Student: How does an antibody grip helices crowded with glutamate, lysine and glutamine, where polar side chains are content in water and nonpolar footholds are scattered? That is the problem posed by this HTH marR-type domain-containing protein from Aliarcobacter.

The target sequence is: METKKISICHCTNMRQISRKITNIYDEFLKPSNLNVTQYSLLSNLKRVQPIKMNDFSKVVKLDRTTLVRNLKPLINLSLIEIKSIDKSKAQLLELSQKGIELQNEGYKYWQKAQEYIEQTINHAELEIFYTIVKKMESLEIPKERN

The starting antibody Fv is: VH: QVQLQESGPGLVKPSETLSLTCTVSGFLDLYFDYHWVRQAPGKGLEWLGVIDDYEVTDYNTPFTSRLTISVDTSKNQFSLKLSSVTAADTAVYYCARSFSTYIDHWGQGTLVTVSS VL: EIVLTQSPDFQSVTPKEKVTITCRASQSNDLSAHWYQQKPDQSPKLLIKHTSMLFSGIPSRFSGSGSGTDFTLTINSLEAEDAATYYCQQQDGEHSTFGQGTKLEIK

Here is the predicted structure of the unmutated complex.
């Protein structure tokens, strides 16, 4: 069986892999009625709550505008609560009880997705990939054109 | 390959604080979770707690009032403090790293004896 | 909180025999179990990840299976070097739990 030729463009390859992995995880998460983006937000919030919006954007590595947009559906579904604390505080984010229950349900489907990936990509390969991800995260947009 | 090495006093007096450090070879990468697990002589493994990539901790229930896990990234170390120890805290203490939901690397362990 | 209970606690076994160790979770959580081997005076070593996936460098005589609350580690043709204590483990979120262990000795 022949696979498609891999692009020589690193950006194209990563975009294609990102879309495919997202679709795989979304499929595993369907029984919980979450997509992987929503599951990731609930999972990270459960781990770090209570937390301010600006601090949570750093945890999930999204700019504030993108985070607010992604949180809105979850707040509208009463999965995430916003608490105001006295006059010196910004709002704090926290899962509702419904949000906790849905994240717990999603966790088992997320684990199945993790196992599915590891059936194809062994542990040593994943450690190398983690190293590559870390190196790519350290890249900066070049600015030096004088 | 990553290597983990426990260090600290092997003898601690009752009622004092047990303090251990785990040194991670190369550098401590907070993209992994780091655990402390202990094993009393002749007994099984007992998970104590974890520190994650945002320095958030989770502790085994019996230890929530006595246990503190912390990290010092500048030294590539994470640490355990267990207060108010008794003879029941005598054990080999392991530091460990988890990948996904399983532990893929263990330190060699260090025996800590709680005795007068 | 999930409690993992292994059976048996101890088993004396003959080389070349098939050995089965079980691990039962106190509630159905649909989580995978992982298995570790610990030889005397050594650190634990990962054998099986995600219930049935053999870890790199582990002999093929080891296998794992299970689902729901019941998980099994199997050694299909026991060798003398397999005398050790075996632990199952689950992780729910960041919280981890070990079984009490199963010690295998050679007759």
């Amino acid at each position: 069986m022949e696979t498609k030729k891999i692009s020589i463009c690193h950006c194209t390859n990563m975009r294609q892999i990102s879309r495919k992995i997202t679709n795989i995880y979304d499929e595993f998460l369907k029984p919980s009625n979450l997509n992987v983006t929503q599951y990731s937000l609930l999972s990270n919030l459960k781990r770090v709550q209570p937390i301010k919006m600006n601090d949570f954007s750093k945890v999930v590595k999204l700019d504030r505008t993108t985070l607010v947009r992604n949180l809105k559906p979850l707040i509208n579904l009463s999965l995430i609560e916003i608490k105001s604390i006295d006059k010196s505080k910004a709002q704090l984010l926290e899962l509702s009880q419904k949000g906790i229950e849905l994240q717990n349900e999603g966790y088992k489907y997320w684990q199945k997705a993790q196992e599915y990936i590891e059936q194809t990509i062994n542990h040593a390969e994943l450690e190398i990939f983690y190293t590559i991800v870390k190196k790519m995260e350290s890249l900066e947009i070049p600015k030096e054109r004088n | 390959q990553v290597q983990l090495q426990e260090s600290g006093p092997g003898l601690v007096k009752p009622s004092e604080t047990l303090s251990l450090t785990c040194t991670v070879s190369g550098f401590l990468d907070l993209y992994f979770d780091y655990h402390w697990v202990r094993q009393a002589p002749g007994k099984g493994l007992e998970w104590l707690g974890v520190i994650d990539d945002y320095e958030v901790t989770d502790y085994n229930t019996p230890f929530t009032s006595r246990l503190t896990i912390s990290v010092d990234t500048s030294k590539n170390q994470f640490s355990l403090k267990l207060s108010s120890v008794t003879a029941a805290d005598t054990a080999v203490y392991y530091c460990a790293r988890s990948f996904s939901t399983y532990i893929d690397h263990w330190g060699q362990g260090t025996l800590v004896t709680v005795s007068s | 909180e999930i409690v993992l209970t292994q059976s048996p606690d101890f088993q004396s076994v003959t080389p070349k025999e098939k050995v089965t160790i079980t691990c039962r979770a106190s509630q159905s959580n649909d989580l995978s179990a992982h298995w570790y081997q610990q030889k005397p005076d050594q650190s634990p070593k990962l054998l099986i990840k995600h219930t049935s996936m053999l870890f790199s460098g582990i002999p093929s005589r080891f296998s794992g299976s299970g689902s729901g609350t019941d998980f099994t580690l199997t050694i299909n043709s026991l060798e003398a070097e397999d005398a050790a204590t075996y632990y199952c483990q689950q992780q729910d979120g960041e919280h981890s739990t070990f079984g009490q262990g199963t010690k295998l000795e050679i007759k």

Tutor: It has to compensate for the water it displaces, through close packing and suitable polar partners. All structures and binding effects here are computed predictions rather than laboratory measurements. HC and LC mark the binder's heavy and light chains, and residues without a chain label belong to the target. Numbering is sequential along each chain.

Student: Should LC L31→G be considered a gain-of-binding variant?

Tutor: No, it is predicted to lose binding, so the starting design remains our baseline. In CDR-L1, the leucine rests against target Y107. Glycine has no side chain to offer that ring and makes a loop more flexible. Either could explain the loss, but the variant's modelled placement is too uncertain to tell.

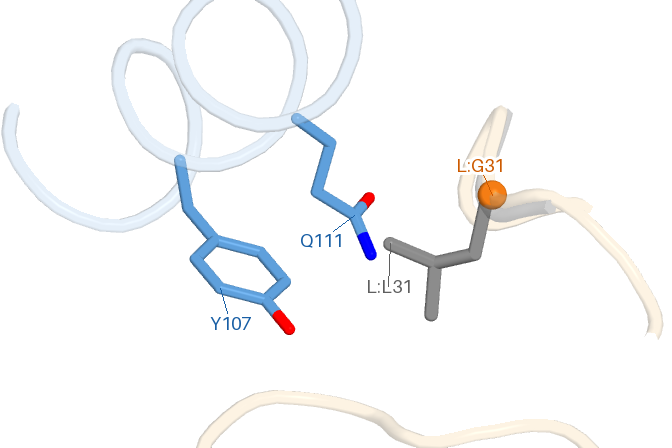
LC L31→G near target Y107 and Q111, with the old side chain in gray, the new residue in orange and target residues in blue. Each close-up shows one of several predicted models, with close polar atoms joined by dashes; some don't hold up in repeat predictions, and the text doesn't count them.

Student: How does HC V56→D change affinity for the target?

Tutor: It probably lowers it, so valine stays. This CDR-H2 valine only grazes target R47 and V48, and aspartate merely grazes R47. Meanwhile, HC D52 loses its salt bridge to R47, HC Y54 its packing against V59, and LC Q91 its backbone hydrogen bond to Y107. Another acid here may unsettle a region where the arginine already has a partner.

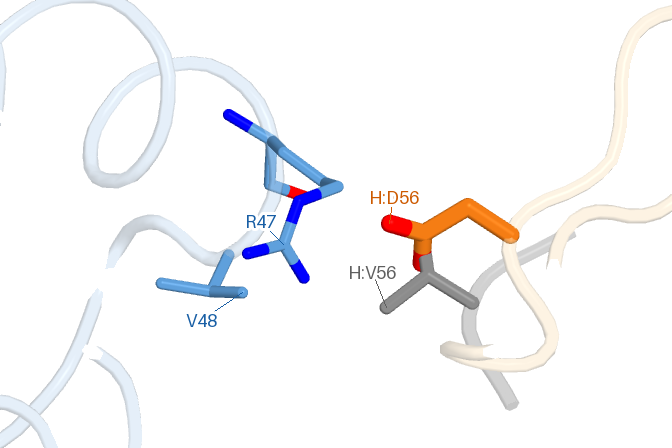
HC V56→D beside target R47 and V48.

Student: If the baseline acquires HC F27→D + LC D30→Y, which direction would binding move?

Tutor: Probably nowhere, and neither mutation is kept. In CDR-H1, HC position 27 trades packing against target K134 for a salt bridge with it. In CDR-L1, LC position 30 makes the opposite trade at K108. Lysine has both a hydrocarbon stem and a charged tip, so either partner may serve, although opposing effects could also cancel.

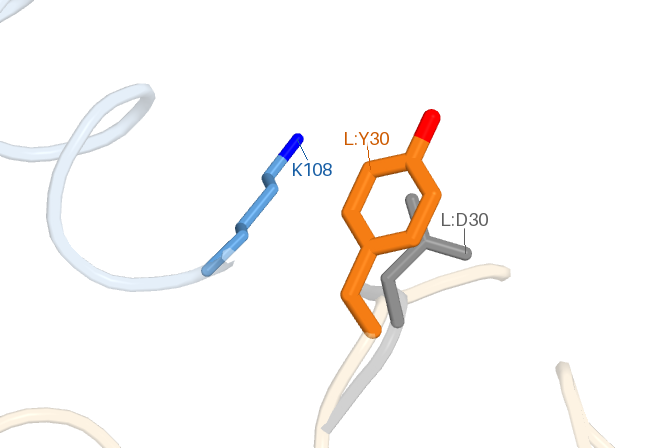
LC D30→Y beside target K108.

Student: Does LC M53→R count as a gain-of-binding variant?

Tutor: No, it is predicted to lose a great deal of binding. The CDR-L2 methionine, which stays, lies against target E115 and Q119. Arginine might look attractive beside a glutamate, but the variant cannot be placed reliably. Perhaps this spot suits a flexible nonpolar chain and cannot accommodate a bulky charged tip.

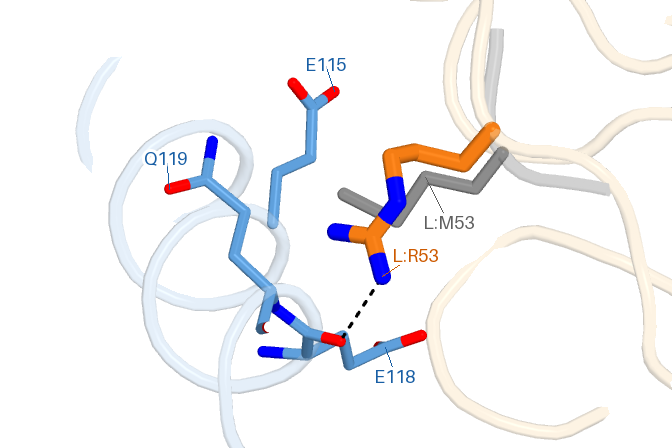
LC M53→R with target E115, E118 and Q119.

Student: What does LC S32→E + LC Q91→V do to affinity?

Tutor: It probably lowers it sharply, and the baseline stands. LC S32 in CDR-L1 hydrogen-bonds to target E115 and, through its backbone, to Q111. The backbone of LC Q91 in CDR-L3 bonds to Y107. Glutamate could repel E115, and branched valine could distort its loop, but there is no trustworthy structure, and this pair cannot separate the two effects.

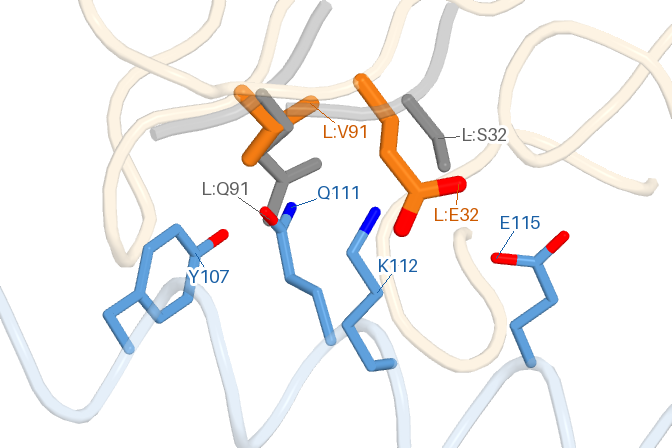
LC S32→E + LC Q91→V with target Y107, Q111, K112 and E115.

Student: Suppose the baseline acquires HC Y54→L. Which way would binding move?

Tutor: Upward, most likely, and this becomes the baseline. The CDR-H2 tyrosine packs against target V59 and hydrogen-bonds to its backbone. Leucine gives up that bond but touches both V59 and R47. A compact aliphatic group apparently fits well enough between valine and the arginine's stem to outweigh a hydrogen bond that water could also supply.

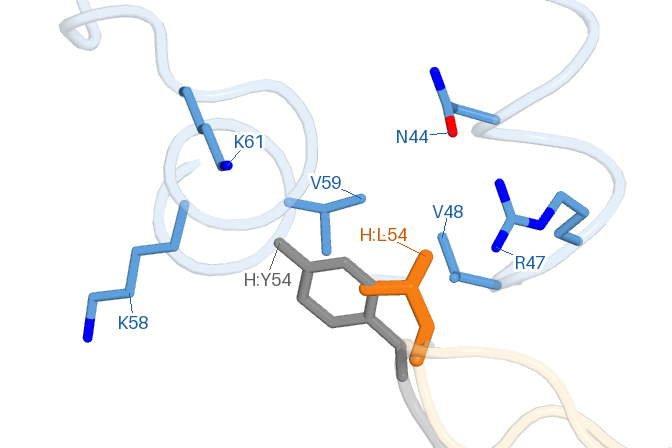
HC Y54→L among target residues including R47, V48 and V59.

Student: Should LC H50→D be considered a gain-of-binding variant?

Tutor: No, the predicted loss is large, so histidine stays. From CDR-L2, it nestles against target E115 and E118 and hydrogen-bonds to E118. Aspartate would put a negative charge beside both glutamates. Repulsion is the natural inference, although no dependable arrangement emerges for the variant.

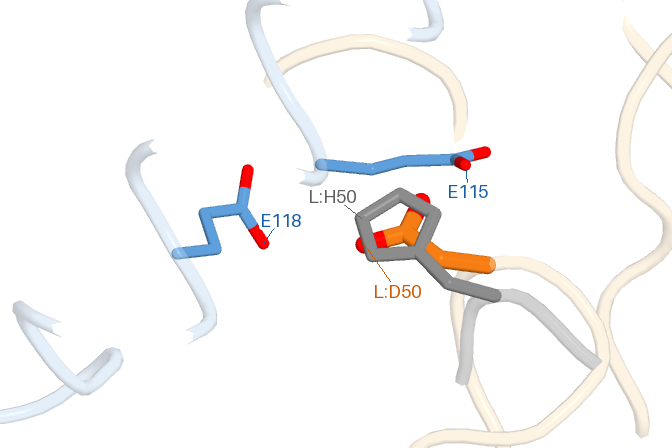
LC H50→D beside target E115 and E118.

Student: How does HC L54→F change affinity?

Tutor: It probably lowers it, and leucine is retained. Phenylalanine still meets target V59 but no longer packs against R47, which gains contact with LC E94 instead. Since both tyrosine and phenylalanine trail leucine, the preference seems to concern shape more than simply removing a hydroxyl.

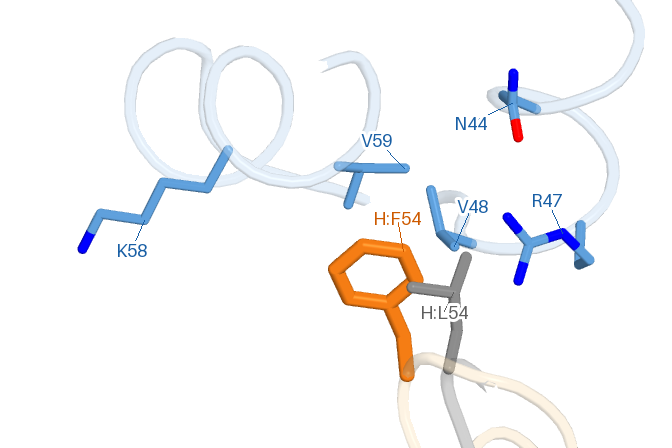
HC L54→F among target residues including R47, K58 and V59.

Student: If LC G93→N enters the baseline, where would binding go?

Tutor: Most likely upward, and the mutation is carried forward. The CDR-L3 glycine offers only a backbone hydrogen bond to target Y107. Asparagine keeps it, leans on the ring and hydrogen-bonds to Q103 and N104. LC L31 also gains packing against K108. An amide can both donate and accept hydrogen bonds, which plausibly suits these target amides.

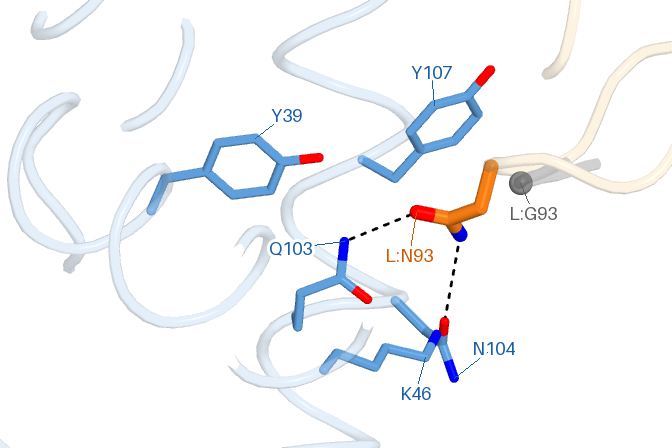
LC G93→N with target residues including Q103, N104 and Y107.

Student: Is HC H105→R a gain-of-binding variant?

Tutor: No, the predicted effect is neutral, so the baseline holds. This CDR-H3 histidine scarcely reaches target E127, whereas arginine forms a salt bridge with it. HC R97 already pairs with that glutamate, so another cation may only repay its own cost in lost water and mobility.

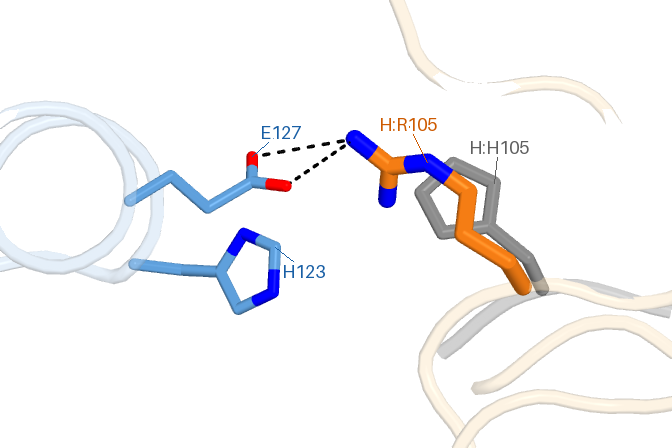
HC H105→R near target H123 and E127.

Student: How does HC S98→Q + LC D92→F affect affinity?

Tutor: It probably raises it, and both mutations join the baseline. Neither residue at HC position 98, in CDR-H3, touches the target consistently. In CDR-L3, the aspartate only brushes target Y107, while phenylalanine packs against Y107 and N104. HC T101 also gains packing against W110. The new ring is a tempting explanation, but glutamine could be reshaping CDR-H3, so the credit belongs to the pair.

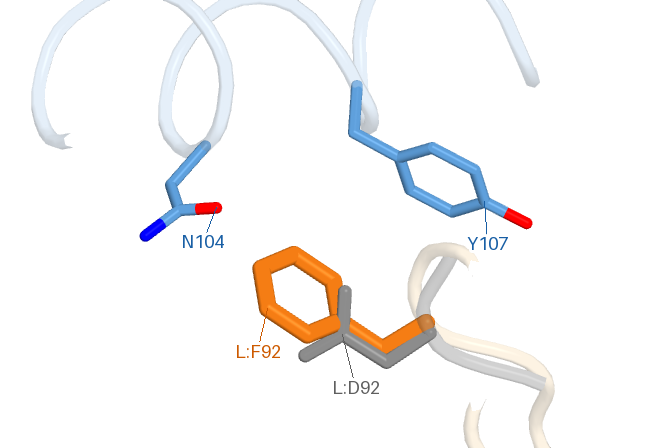
LC D92→F beside target N104 and Y107.

Student: Were the baseline to acquire HC F99→L, which direction would binding move?

Tutor: It probably stays flat, and phenylalanine remains. That CDR-H3 ring now spans target H123, L126, E127 and Y130. Leucine retains only Y130, and HC D104 loses its packing against H123. The contacts do not explain why this costs so little.

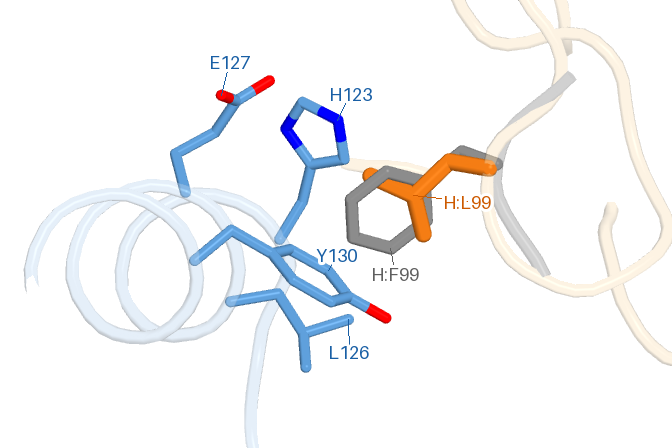
HC F99→L with target H123, L126, E127 and Y130.

Student: Should LC S32→E alone be considered a gain-of-binding variant?

Tutor: No, predicted binding is about the same, so serine stays. Glutamate keeps the backbone bond to target Q111 and packs against Q111 and E115, but replaces the hydrogen bond to E115 with a close approach of like charges. LC H50 gains contact with Q114, while HC T101 loses its hydrogen bond to Q111. These changes may balance. That casts suspicion on LC Q91→V, or the combination, for the earlier large loss, though the baseline has since changed.

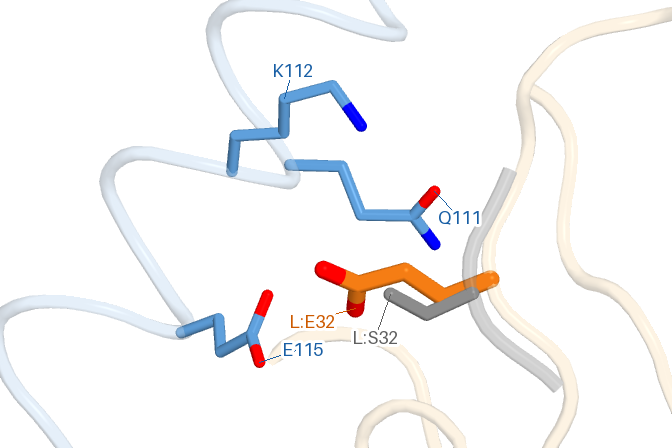
LC S32→E near target Q111, K112 and E115.

Student: What does HC D29→S do to affinity?

Tutor: It probably leaves it unchanged, and the mutation is not kept. In this baseline, the CDR-H1 aspartate touches target K134 without the salt bridge seen at the start. Serine makes no lasting contact, and HC V56 loses the packing it now has against R47. Both contacts appear dispensable.

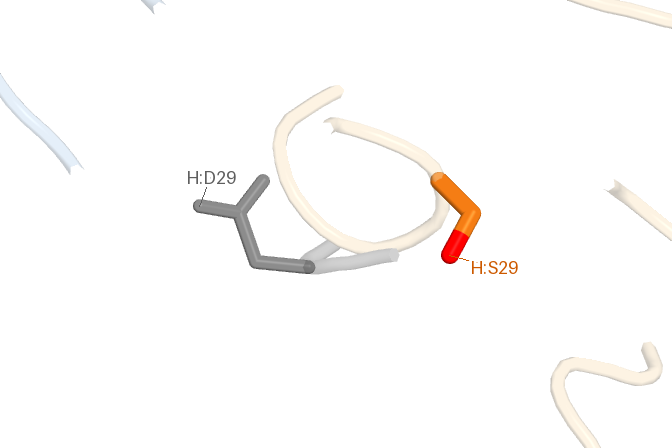
HC D29→S with the old binder overlaid on the new pose and no target residue near enough to draw.

Student: With HC F27→Y added to the baseline, which way would binding move?

Tutor: Probably nowhere, so the baseline stands. The CDR-H1 phenylalanine now rests on target E127. Tyrosine instead lies along T131, K134 and K135, with a backbone hydrogen bond to K134. It may simply exchange one adequate resting place for another.

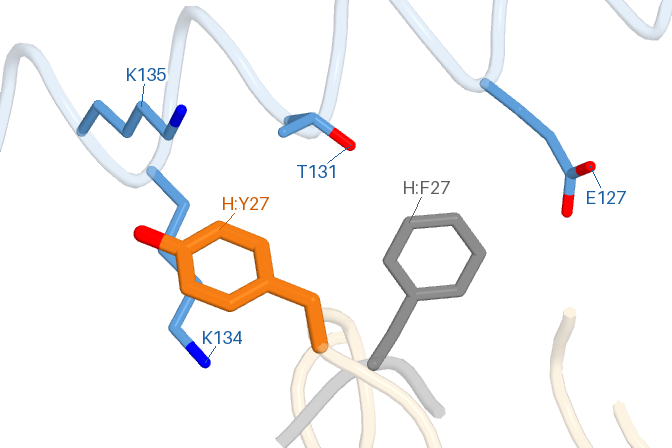
HC F27→Y with target E127, T131, K134 and K135.

Student: Does HC Y102→H qualify as a gain-of-binding variant?

Tutor: No, it is predicted to be neutral, and tyrosine stays. That CDR-H3 residue packs against target E118 and hydrogen-bonds to it, while histidine hardly reaches it. The baseline also engages E118 through HC S100, LC K49 and LC H50, which may cushion the loss.

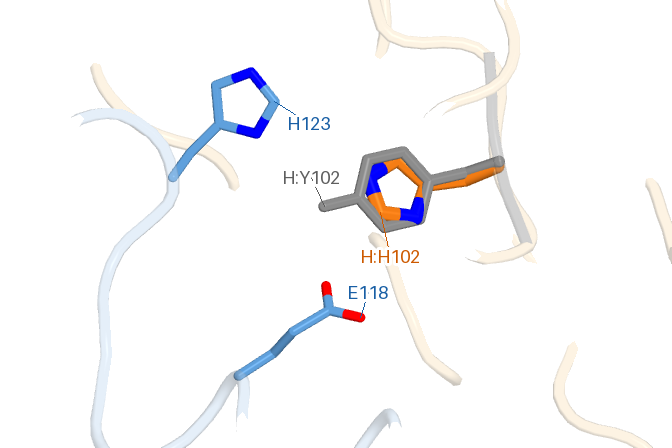
HC Y102→H near target E118 and H123.

Student: How does HC Y31→R change affinity for the target?

Tutor: It probably leaves it about the same, so it is not adopted. The CDR-H1 tyrosine lies against target K134 and hydrogen-bonds to E137. Arginine keeps the packing, forms a salt bridge with E137 and bonds to the backbone of Y130. The cost of stripping water from its charge, near a lysine, may offset those attractions.

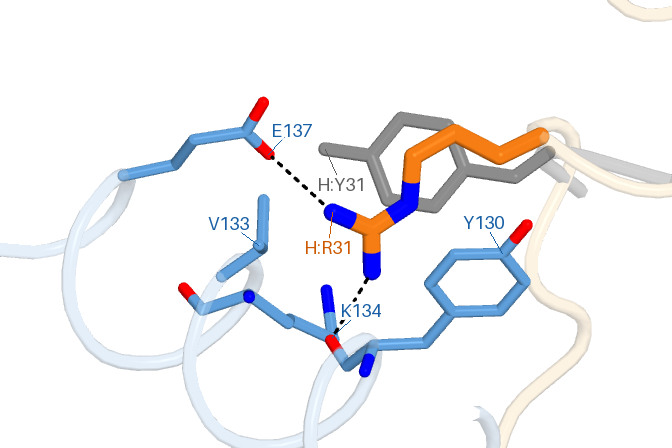
HC Y31→R with target Y130, V133, K134 and E137.

Student: Which design comes out best overall?

Tutor: The one carrying HC Y54→L + HC S98→Q + LC D92→F + LC G93→N. It is predicted to bind far better than the start, with a confidently modelled interface.

Its sequence is: VH: QVQLQESGPGLVKPSETLSLTCTVSGFLDLYFDYHWVRQAPGKGLEWLGVIDDLEVTDYNTPFTSRLTISVDTSKNQFSLKLSSVTAADTAVYYCARQFSTYIDHWGQGTLVTVSS VL: EIVLTQSPDFQSVTPKEKVTITCRASQSNDLSAHWYQQKPDQSPKLLIKHTSMLFSGIPSRFSGSGSGTDFTLTINSLEAEDAATYYCQQQFNEHSTFGQGTKLEIK

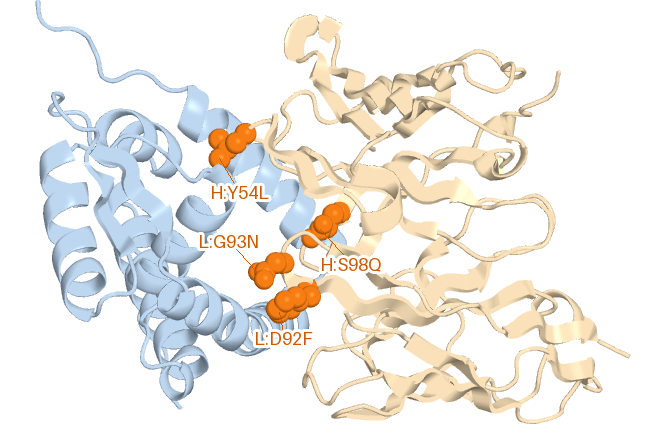
The whole final complex, with the target in pale blue, the binder in pale orange and side chains that differ from the start as orange spheres.

Student: So what does this target want from a binder?

Tutor: The predictions favor surrounding target Y107 with leucine at LC 31 and asparagine at LC 93, whose amide also reaches Q103 and N104. Phenylalanine at LC 92 joins that patch, though its benefit is seen only together with glutamine at HC 98. Near target V59, they favor leucine over either aromatic residue at HC 54. Against the acidic E115 and E118, they favor keeping the hydrogen-bonding histidine at LC 50 and the nonpolar methionine at LC 53.

They argue most strongly against aspartate at LC 50, arginine at LC 53 and the pair LC S32→E + LC Q91→V, and also against glycine at LC 31 and aspartate at HC 56. HC positions 27, 29, 31, 99, 102 and 105 appear more tolerant, and new salt bridges among them bring no clear gain. Even on this highly charged surface, the predictions favor well-fitted packing and neutral hydrogen bonds over added charge.